# Varying an antibody against an actinomycete monooxygenase

A glutamate on a β-strand, surrounded by hydrophobic side chains, distinguished this largely helical site on antibiotic biosynthesis monooxygenase from an Actinomycetes bacterium. The binder was an antibody Fv. All structures and binding effects were computed, not measured, and may be mistaken.

Target sequence: MTIVIRGTLPVRADKRDEAIAAFIAVSEGSESEAGCQVYRFSEDVREPNTFIITEHWDDEAALGGHFQTAHMAAFTSIVGDLLAGAPDVVKYQVSSFGPLHG

Starting design: VH: EVQLLESGGGLVQPGGSLRLSCAASGFDFSLRNMSWVRQAPGKGLEWVSSILLLYYYPYYADSVKGRFTISRDNSKNTLYLQMNSLRAEDTAVYYCARIMSDATGPGHALDVWGQGTTVTVSS VL: QAVLTQPASLSASPGASASLTCTLRSGLSVGNYHIYWYQQKPGSPPQYLLRYKSDSNKQQGSGVPSRFSGSKDASANAGILLISGLQSEDEADYYCMIFHNNARVFGGGTKLTVL

Backbone model:
């Protein structure tokens, strides 16, 4: 069952460039993982410096493996220093997905 | 002033349970990864568990997996350790510790420690 | 085999230097790890001292005197904590630590006696 992650990360204005570099680095590592379908940061057009992470994983085992990787350990060790406030991250267990008008 | 204050230790029989709490103040608890470390009487330090700010994702030492559960409540600035199926070898001082944020390298150090709470598992 | 091995005790004179070793087990290379050091005095929690990867990648804990420093001995596969100008208050237990497989792994600790 596909796992979808949606997270909201408010980034400090004075850390924006460092945060973008960190997001790129963790995304490059994550996209190479078996079972990673999507790993994408975007920026909220109405809330500057608020970033959205969207992740799609094949199953719970793939997501669990993600948290064992060196690139996630590196990212999690520094991410709190980049944020202006607590992240809000939710997980969805998806029964089905496809094109909106398929 | 940055402070960590543990509570919830005590005397318990083997097979029993305890829940430890760690009250944090003087820093933004919601933006820090946190750990529990224990020290048996006259022994060295043993890492027990850590919890990330992201997903509240937990890691456990093999010696406690399946028996201990780390959790956090950011709204109360409190870290928890639920300890079940306690054994004599779990007897220790349990320290709450903050994981350092280190702009110059990987932030894995434990830079702030509480005074500890004592857990004694004895018949 | 323990991941990190430290000698149980070490003695040195006031004003001298002490060199505390932290040896990684075979299969691990000290060059790949940041070595973290902690001091613990009797009845107190540990205190973070410093991290050492290389001379260009190290970090001193807040308020830790510069007479505490880190290094490595690659031939011994060991991290080293050097304490120069030893003082009586340096008498303590010293622990090394690495981050390995998403776990924090401590050495067994060295009791430093200053006589």
């Amino acid at each position: 069952m596909t796992i979808v992650i949606r997270g909201t990360l408010p980034v400090r204005a004075d850390k924006r460039d460092e945060a973008i570099a960190a997001f790129i680095a963790v995304s490059e590592g994550s996209e190479s993982e078996a079972g990673c379908q999507v790993y994408r940061f975007s920026e909220d057009v109405r809330e500057p410096n608020t970033f959205i992470i969207t992740e799609h994983w094949d199953d719970e085992a793939a997501l669990g493996g993600h948290f064992q990787t060196a690139h996630m350990a590196a990212f999690t060790s520094i991410v709190g220093d980049l944020l202006a406030g607590a992240p809000d991250v939710v997980k969805y267990q998806v029964s089905s997905f496809g094109p909106l008008h398929g | 002033e940055v402070q960590l204050l543990e509570s919830g230790g005590g005397l318990v029989q083997p097979g029993g349970s305890l829940r430890l709490s760690c009250a944090a103040s003087g820093f933004d608890f919601s933006l820090r990864n946190m750990s529990w470390v224990r020290q048996a009487p006259g022994k060295g330090l043993e890492w027990v568990s850590s919890i990330l700010l992201l997903y509240y994702y937990p890691y456990y030492a093999d010696s406690v997996k399946g028996r201990f559960t780390i959790s956090r409540d950011n709204s109360k600035n409190t870290l928890y350790l639920q300890m079940n199926s306690l054994r004599a070898e779990d007897t220790a001082v349990y320290y709450c510790a903050r994981i350092m944020s280190d702009a110059t390298g990987p932030g894995h150090a434990l830079d702030v420690w509480g005074q500890g709470t004592t857990v004694t598992v004895s018949s | 085999q323990a991941v990190l091995t430290q000698p149980a005790s070490l003695s040195a004179s006031p004003g001298a230097s002490a060199s505390l070793t932290c040896t990684l087990r075979s299969g691990l290379s000290v060059g790949n790890y940041h070595i973290y050091w902690y001091q613990q005095k009797p009845g107190s929690p540990p205190q973070y001292l410093l991290r050492y990867k290389s001379d260009s990648n190290k970090q001193q804990g807040s308020g830790v005197p510069s007479r505490f420093s880190g290094s490595k001995d690659a031939s011994a596969n060991a991290g080293i904590l050097l304490i120069s100008g030893l003082q009586s208050e340096d008498e303590a237990d010293y622990y090394c630590m690495i981050f390995h497989n998403n776990a924090r792994v401590f050495g067994g600790g060295t009791k430093l006696t200053v006589l």

The prefixes H: and L: mark the antibody's heavy and light chains, each numbered sequentially; unprefixed residues belong to the target. Each trial was compared with the parent sequence, the best design up to that point.

## Trial 1. H:Asn33Tyr

In CDR-H1, H:Asn33 hydrogen-bonded to the backbone of Thr76. The tyrosine variant scored far below the parent sequence and could not be placed reliably on the target. The ring probably could not reproduce the short amide's bond to the helix.

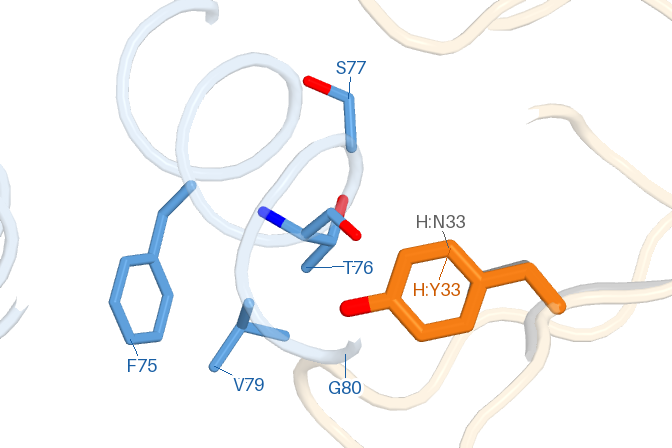
H:Asn33Tyr overlaid on the parent pose near Thr76 and Ser77, with the old side chain gray, the new orange and target residues blue. Each close-up shows one of several predicted models, with close polar atoms joined by dashes; the text counts only contacts that most of the models share.

## Trial 2. H:Asn33Ala

Alanine removed the same amide from beside Thr76. It too was predicted to impair binding severely, leaving the pose uncertain. Since both larger and smaller replacements fared badly, the lost hydrogen bond was a likelier cause than crowding alone.

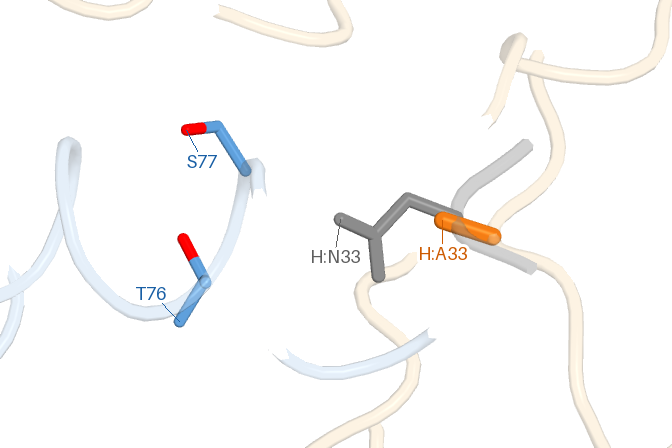
H:Asn33Ala beside Thr76 and Ser77.

## Trial 3. H:Tyr57Pro

The ring of H:Tyr57, in CDR-H2, rested against Phe67. Proline underperformed badly in silico, and no dependable complex emerged. It may have both sacrificed aromatic packing and distorted the loop.

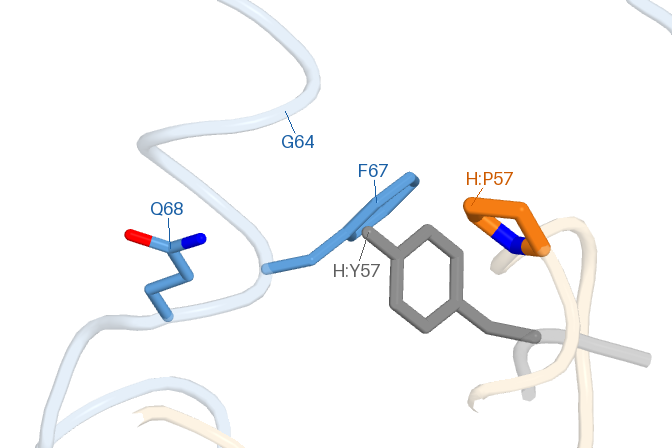
H:Tyr57Pro near Gly64, Phe67 and Gln68.

## Trial 4. H:Leu31His and H:Ser101Arg

H:Leu31 in CDR-H1 lay against the loop residues Leu83 and Gly85, while H:Ser101 in CDR-H3 met Asp81. The double mutant was far inferior by the score, with no clear binding mode. Histidine may have been too polar or arginine too long, but their effects were inseparable.

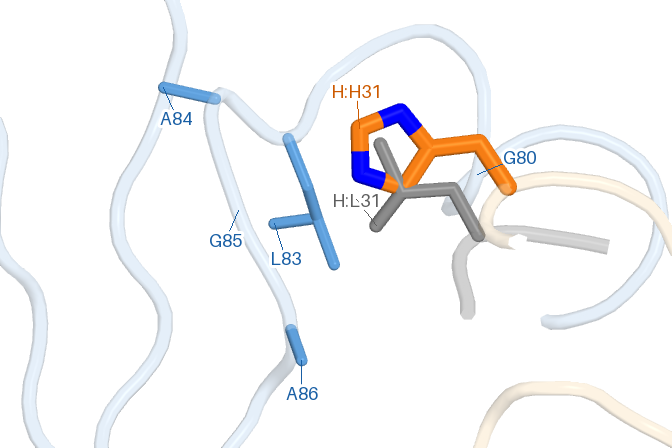
H:Leu31His near Leu83 and Gly85.

## Trial 5. H:Leu31His and H:Tyr55Phe

Histidine again replaced the leucine beside Leu83. In CDR-H2, H:Tyr55, which contacted Ile5, Phe67 and Val89, lost the hydroxyl that bonded to the strand glutamate, Glu55. The pair scored far below the parent sequence and gave no trustworthy pose. Leaving a carboxylate unpartnered in hydrophobic surroundings could have been costly, though the histidine was also suspect.

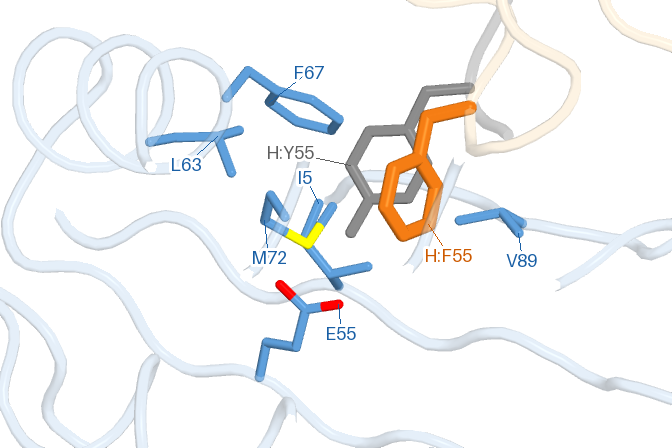
H:Tyr55Phe overlaid on the parent pose near Ile5, Glu55, Phe67 and Val89.

## Trial 6. H:Asp102Leu

H:Asp102 in CDR-H3 only grazed Ile78. Leucine was predicted to impair binding greatly, and the antibody's placement became doubtful. So faint an original contact did not explain the loss.

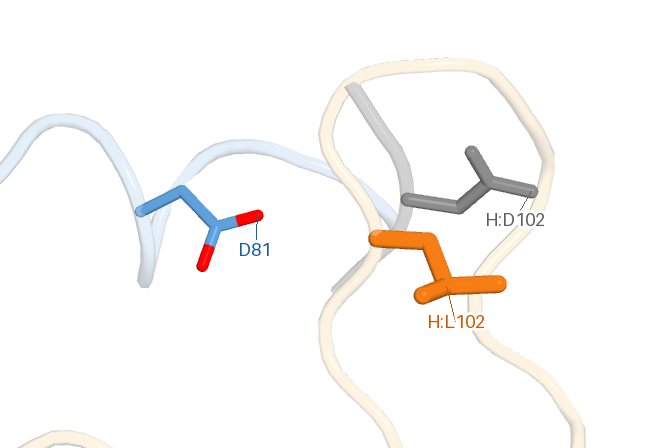
H:Asp102Leu beside Asp81.

## Trial 7. H:Ser30Val and H:Ser101Asp

H:Ser30 in CDR-H1 brushed Ala86, and H:Ser101 adjoined Asp81. Together the mutations underperformed heavily in silico, without a credible pose. Repulsion between the new aspartate and Asp81 was plausible, although valine might have contributed.

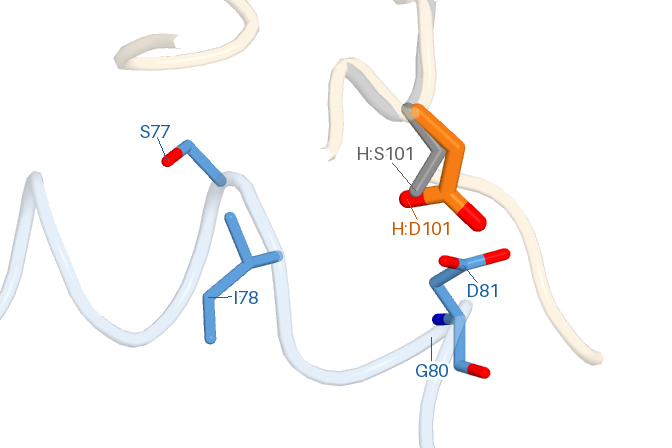
H:Ser101Asp overlaid on the parent pose near Ile78 and Asp81.

## Trial 8. H:Leu31Val and H:Tyr59Gly

These mutations shortened the side chain touching Leu83 and Gly85 and removed a CDR-H2 tyrosine bonded to the Phe67 backbone. By the score, the variant was greatly inferior, and its orientation was unresolved. Lost packing, the missing bond or a floppier loop could each have mattered.

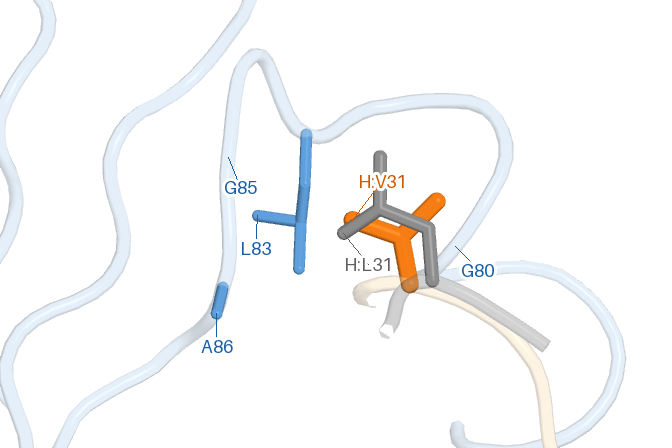
H:Leu31Val near Gly80, Leu83 and Gly85.

## Trial 9. H:His108Phe

H:His108 in CDR-H3 made only glancing contact with Ala73 and Ser77. Phenylalanine scored above the parent sequence and was carried forward. Its ring settled against both residues, suggesting that these small side chains, a helical turn apart, left a surface suited to a flat, nonpolar group.

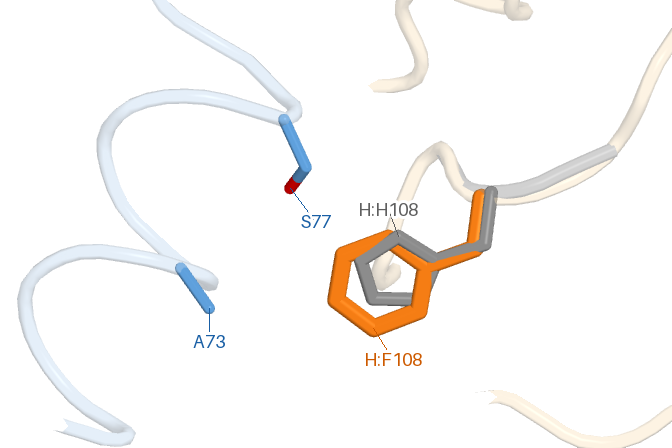
H:His108Phe beside Ala73 and Ser77.

## Trial 10. H:Tyr55Leu and H:Asp102Met

Leucine replaced the aromatic partner of Glu55, and methionine an aspartate that skimmed Ser77 and Ile78. The combination was predicted to impair binding sharply and yielded no reliable structure. Leucine could not bond to Glu55, but a hydrophobic replacement of H:Asp102 had already fared badly alone, so either might have been responsible.

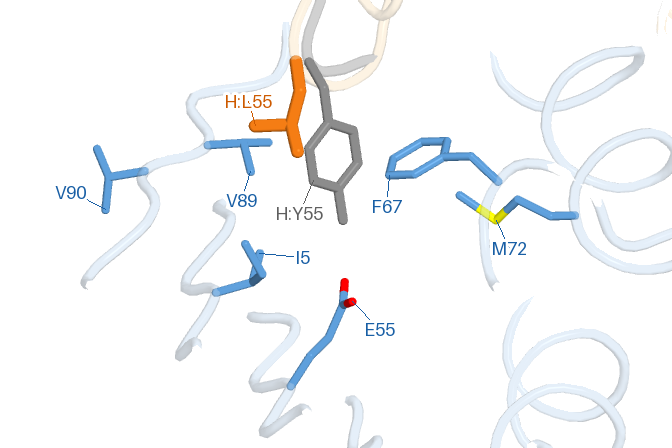
H:Tyr55Leu overlaid on the parent pose near Glu55, Phe67 and Met72.

## Trial 11. L:Asn102Gly

L:Asn102 in CDR-L3 hydrogen-bonded to the backbone of Gln68. Glycine scored far below the parent sequence. It made no consistent contact, and the antibody shifted, parting L:Phe99 from Ala73 and H:Phe108 from Ser77. The asparagine apparently anchored this side of the interface.

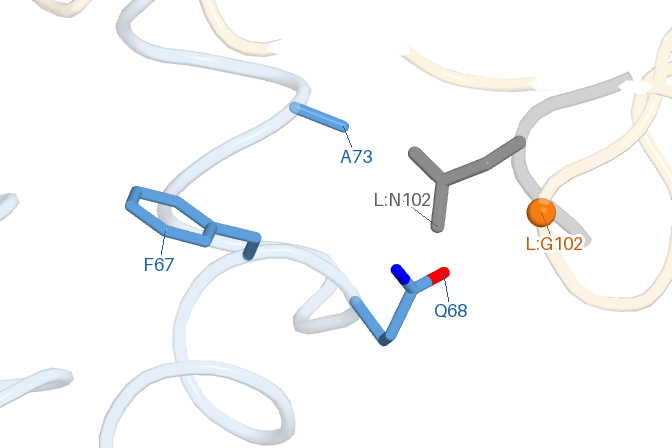
L:Asn102Gly near Phe67, Gln68 and Ala73.

## Trial 12. H:Ser30Asn and L:Asn102Asp

The serine near Ala86 gained an amide, while the amide bonded to Gln68 became a carboxylate. This variant underperformed severely in silico and had no well-defined pose. Aspartate's side chain cannot normally donate a hydrogen bond, a possible cause consistent with the glycine result, though the pairing prevented firm attribution.

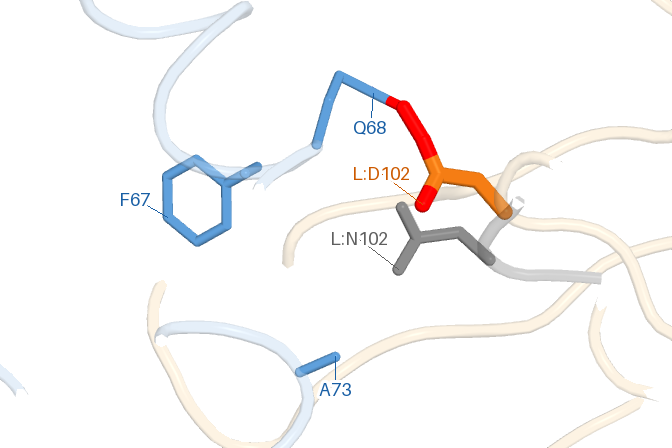
L:Asn102Asp near Phe67, Gln68 and Ala73.

## Trial 13. H:Tyr57Trp and H:Gly105Thr

H:Tyr57 leaned on Phe67, and H:Gly105 in CDR-H3 lightly touched Ser77 and Ile78. The pair was superior by the score, and both mutations entered the parent sequence.

Tryptophan covered Leu63, Gly64 and Phe67, whereas threonine only brushed Ile78. Elsewhere, H:Tyr55 gained packing with Glu55, H:Ala103 with Asp81 and H:Pro106 with Ala74, while the H:Gly107 backbone lost its hydrogen bond to Ser77. The broader ring, an adjusted CDR-H3 or both may have supplied the gain.

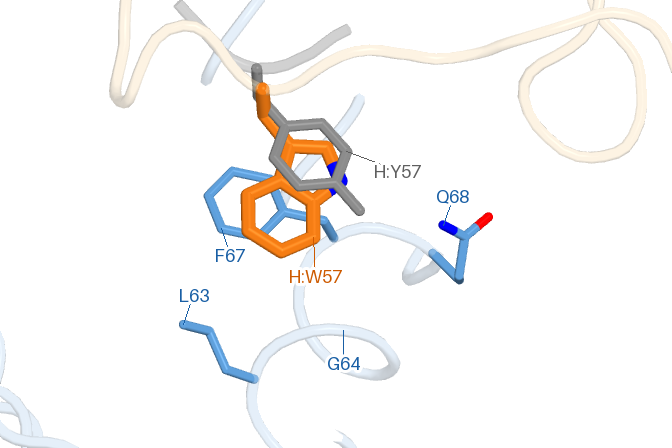
H:Tyr57Trp beside Leu63, Gly64 and Phe67.

## Trial 14. H:Leu31Phe and H:Phe108Tyr

H:Leu31 now contacted Gly80, Leu83 and Gly85, and H:Phe108 lay over Ala73 and Ser77. Enlarging both gave a variant that scored far below the parent sequence, with its placement in doubt. Either the added ring or the added hydroxyl could have disturbed a close fit.

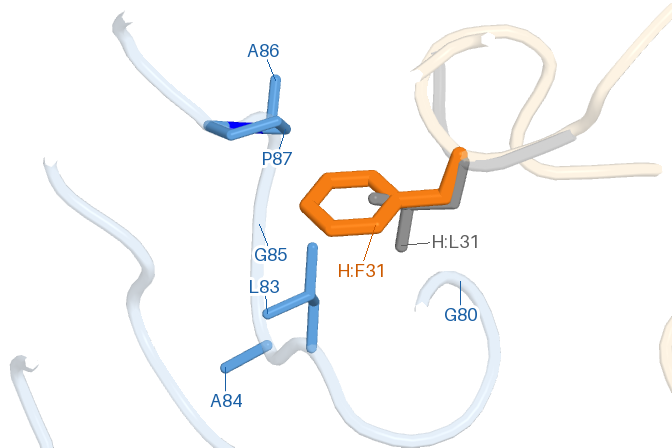
H:Leu31Phe overlaid on the parent pose near Gly80, Leu83 and Gly85.

## Trial 15. H:Leu31Glu

Here the leucine facing Gly80, Leu83 and Gly85 was mutated alone. Glutamate was predicted to impair binding greatly, and no convincing complex formed. This nonpolar patch probably offered nothing to repay the cost of stripping water from a charge.

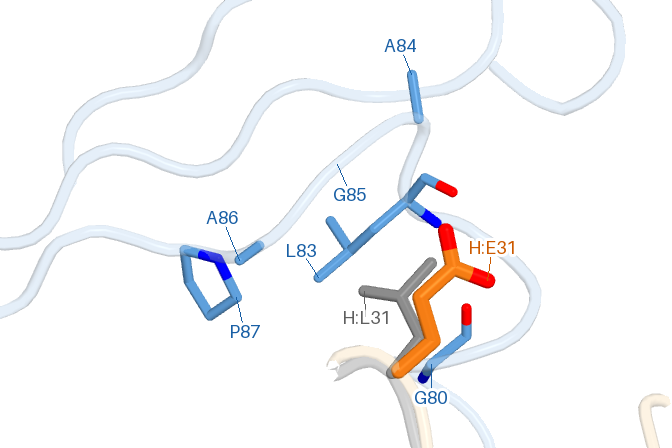
H:Leu31Glu overlaid on the parent pose near Gly80, Leu83 and Gly85.

## Trial 16. H:Leu52Asp

H:Leu52 in CDR-H2 touched Phe67 and Thr76. Aspartate outperformed the parent sequence in silico and was kept. It retained only the Thr76 contact, but H:Leu53 now reached Gly80, and H:Leu54 exchanged Val79 for Leu9 and Val89. Meanwhile H:Leu31 left Gly85 and H:Tyr55 left Ile5. The aspartate's own contact did not explain the gain; it may have let the loop reseat.

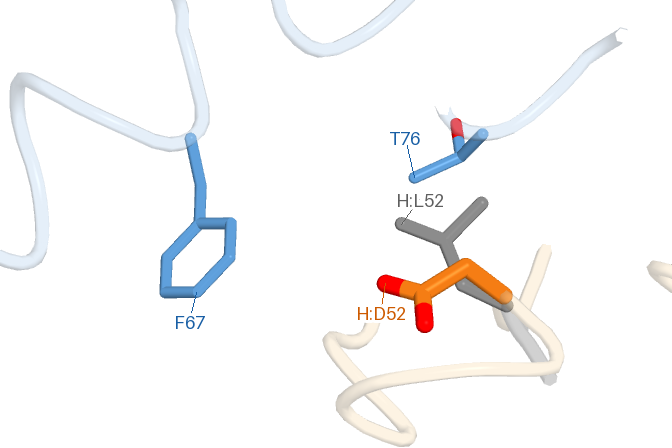
H:Leu52Asp beside Phe67 and Thr76.

## The final design and the target's preferences

The best design combined H:Leu52Asp, H:Tyr57Trp, H:Gly105Thr and H:His108Phe. It scored far above the start, with a confidently predicted interface.

Final sequence: VH: EVQLLESGGGLVQPGGSLRLSCAASGFDFSLRNMSWVRQAPGKGLEWVSSIDLLYYWPYYADSVKGRFTISRDNSKNTLYLQMNSLRAEDTAVYYCARIMSDATTPGFALDVWGQGTTVTVSS VL: QAVLTQPASLSASPGASASLTCTLRSGLSVGNYHIYWYQQKPGSPPQYLLRYKSDSNKQQGSGVPSRFSGSKDASANAGILLISGLQSEDEADYYCMIFHNNARVFGGGTKLTVL

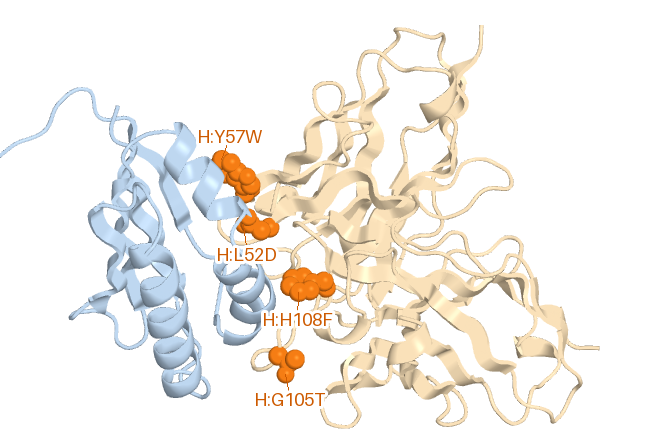
The final complex, with the target pale blue, the antibody pale orange and side chains differing from the start as orange spheres.

The predictions favored a hydrophobic CDR-H2 center, with H:Leu53 and H:Leu54 against Pro87 and H:Tyr55 offering both a ring to Phe67 and a hydroxyl to Glu55. Beside these, H:Asp52 was preferred to leucine. Aromatic faces suited the helical surface: H:Phe108 over Ala73 and Ser77, L:Phe99 at Ala73, and H:Trp57, tested only alongside H:Thr105, over Gly64 and Phe67. H:Leu31 supplied a medium-sized nonpolar partner for Leu83.

Around this packing, the favored models kept hydrogen bonds from H:Asn33, H:Tyr59 and L:Asn102 to the target backbone, while H:Ser101 and the backbone of H:Asp102 and H:Ala103 held Asp81. The predictions argued most directly against removing either asparagine's amide, or placing proline at H:57, glutamate at H:31 or leucine at H:102. Paired mutations added less certain warnings against charging H:Ser101 or removing the hydroxyl that met Glu55.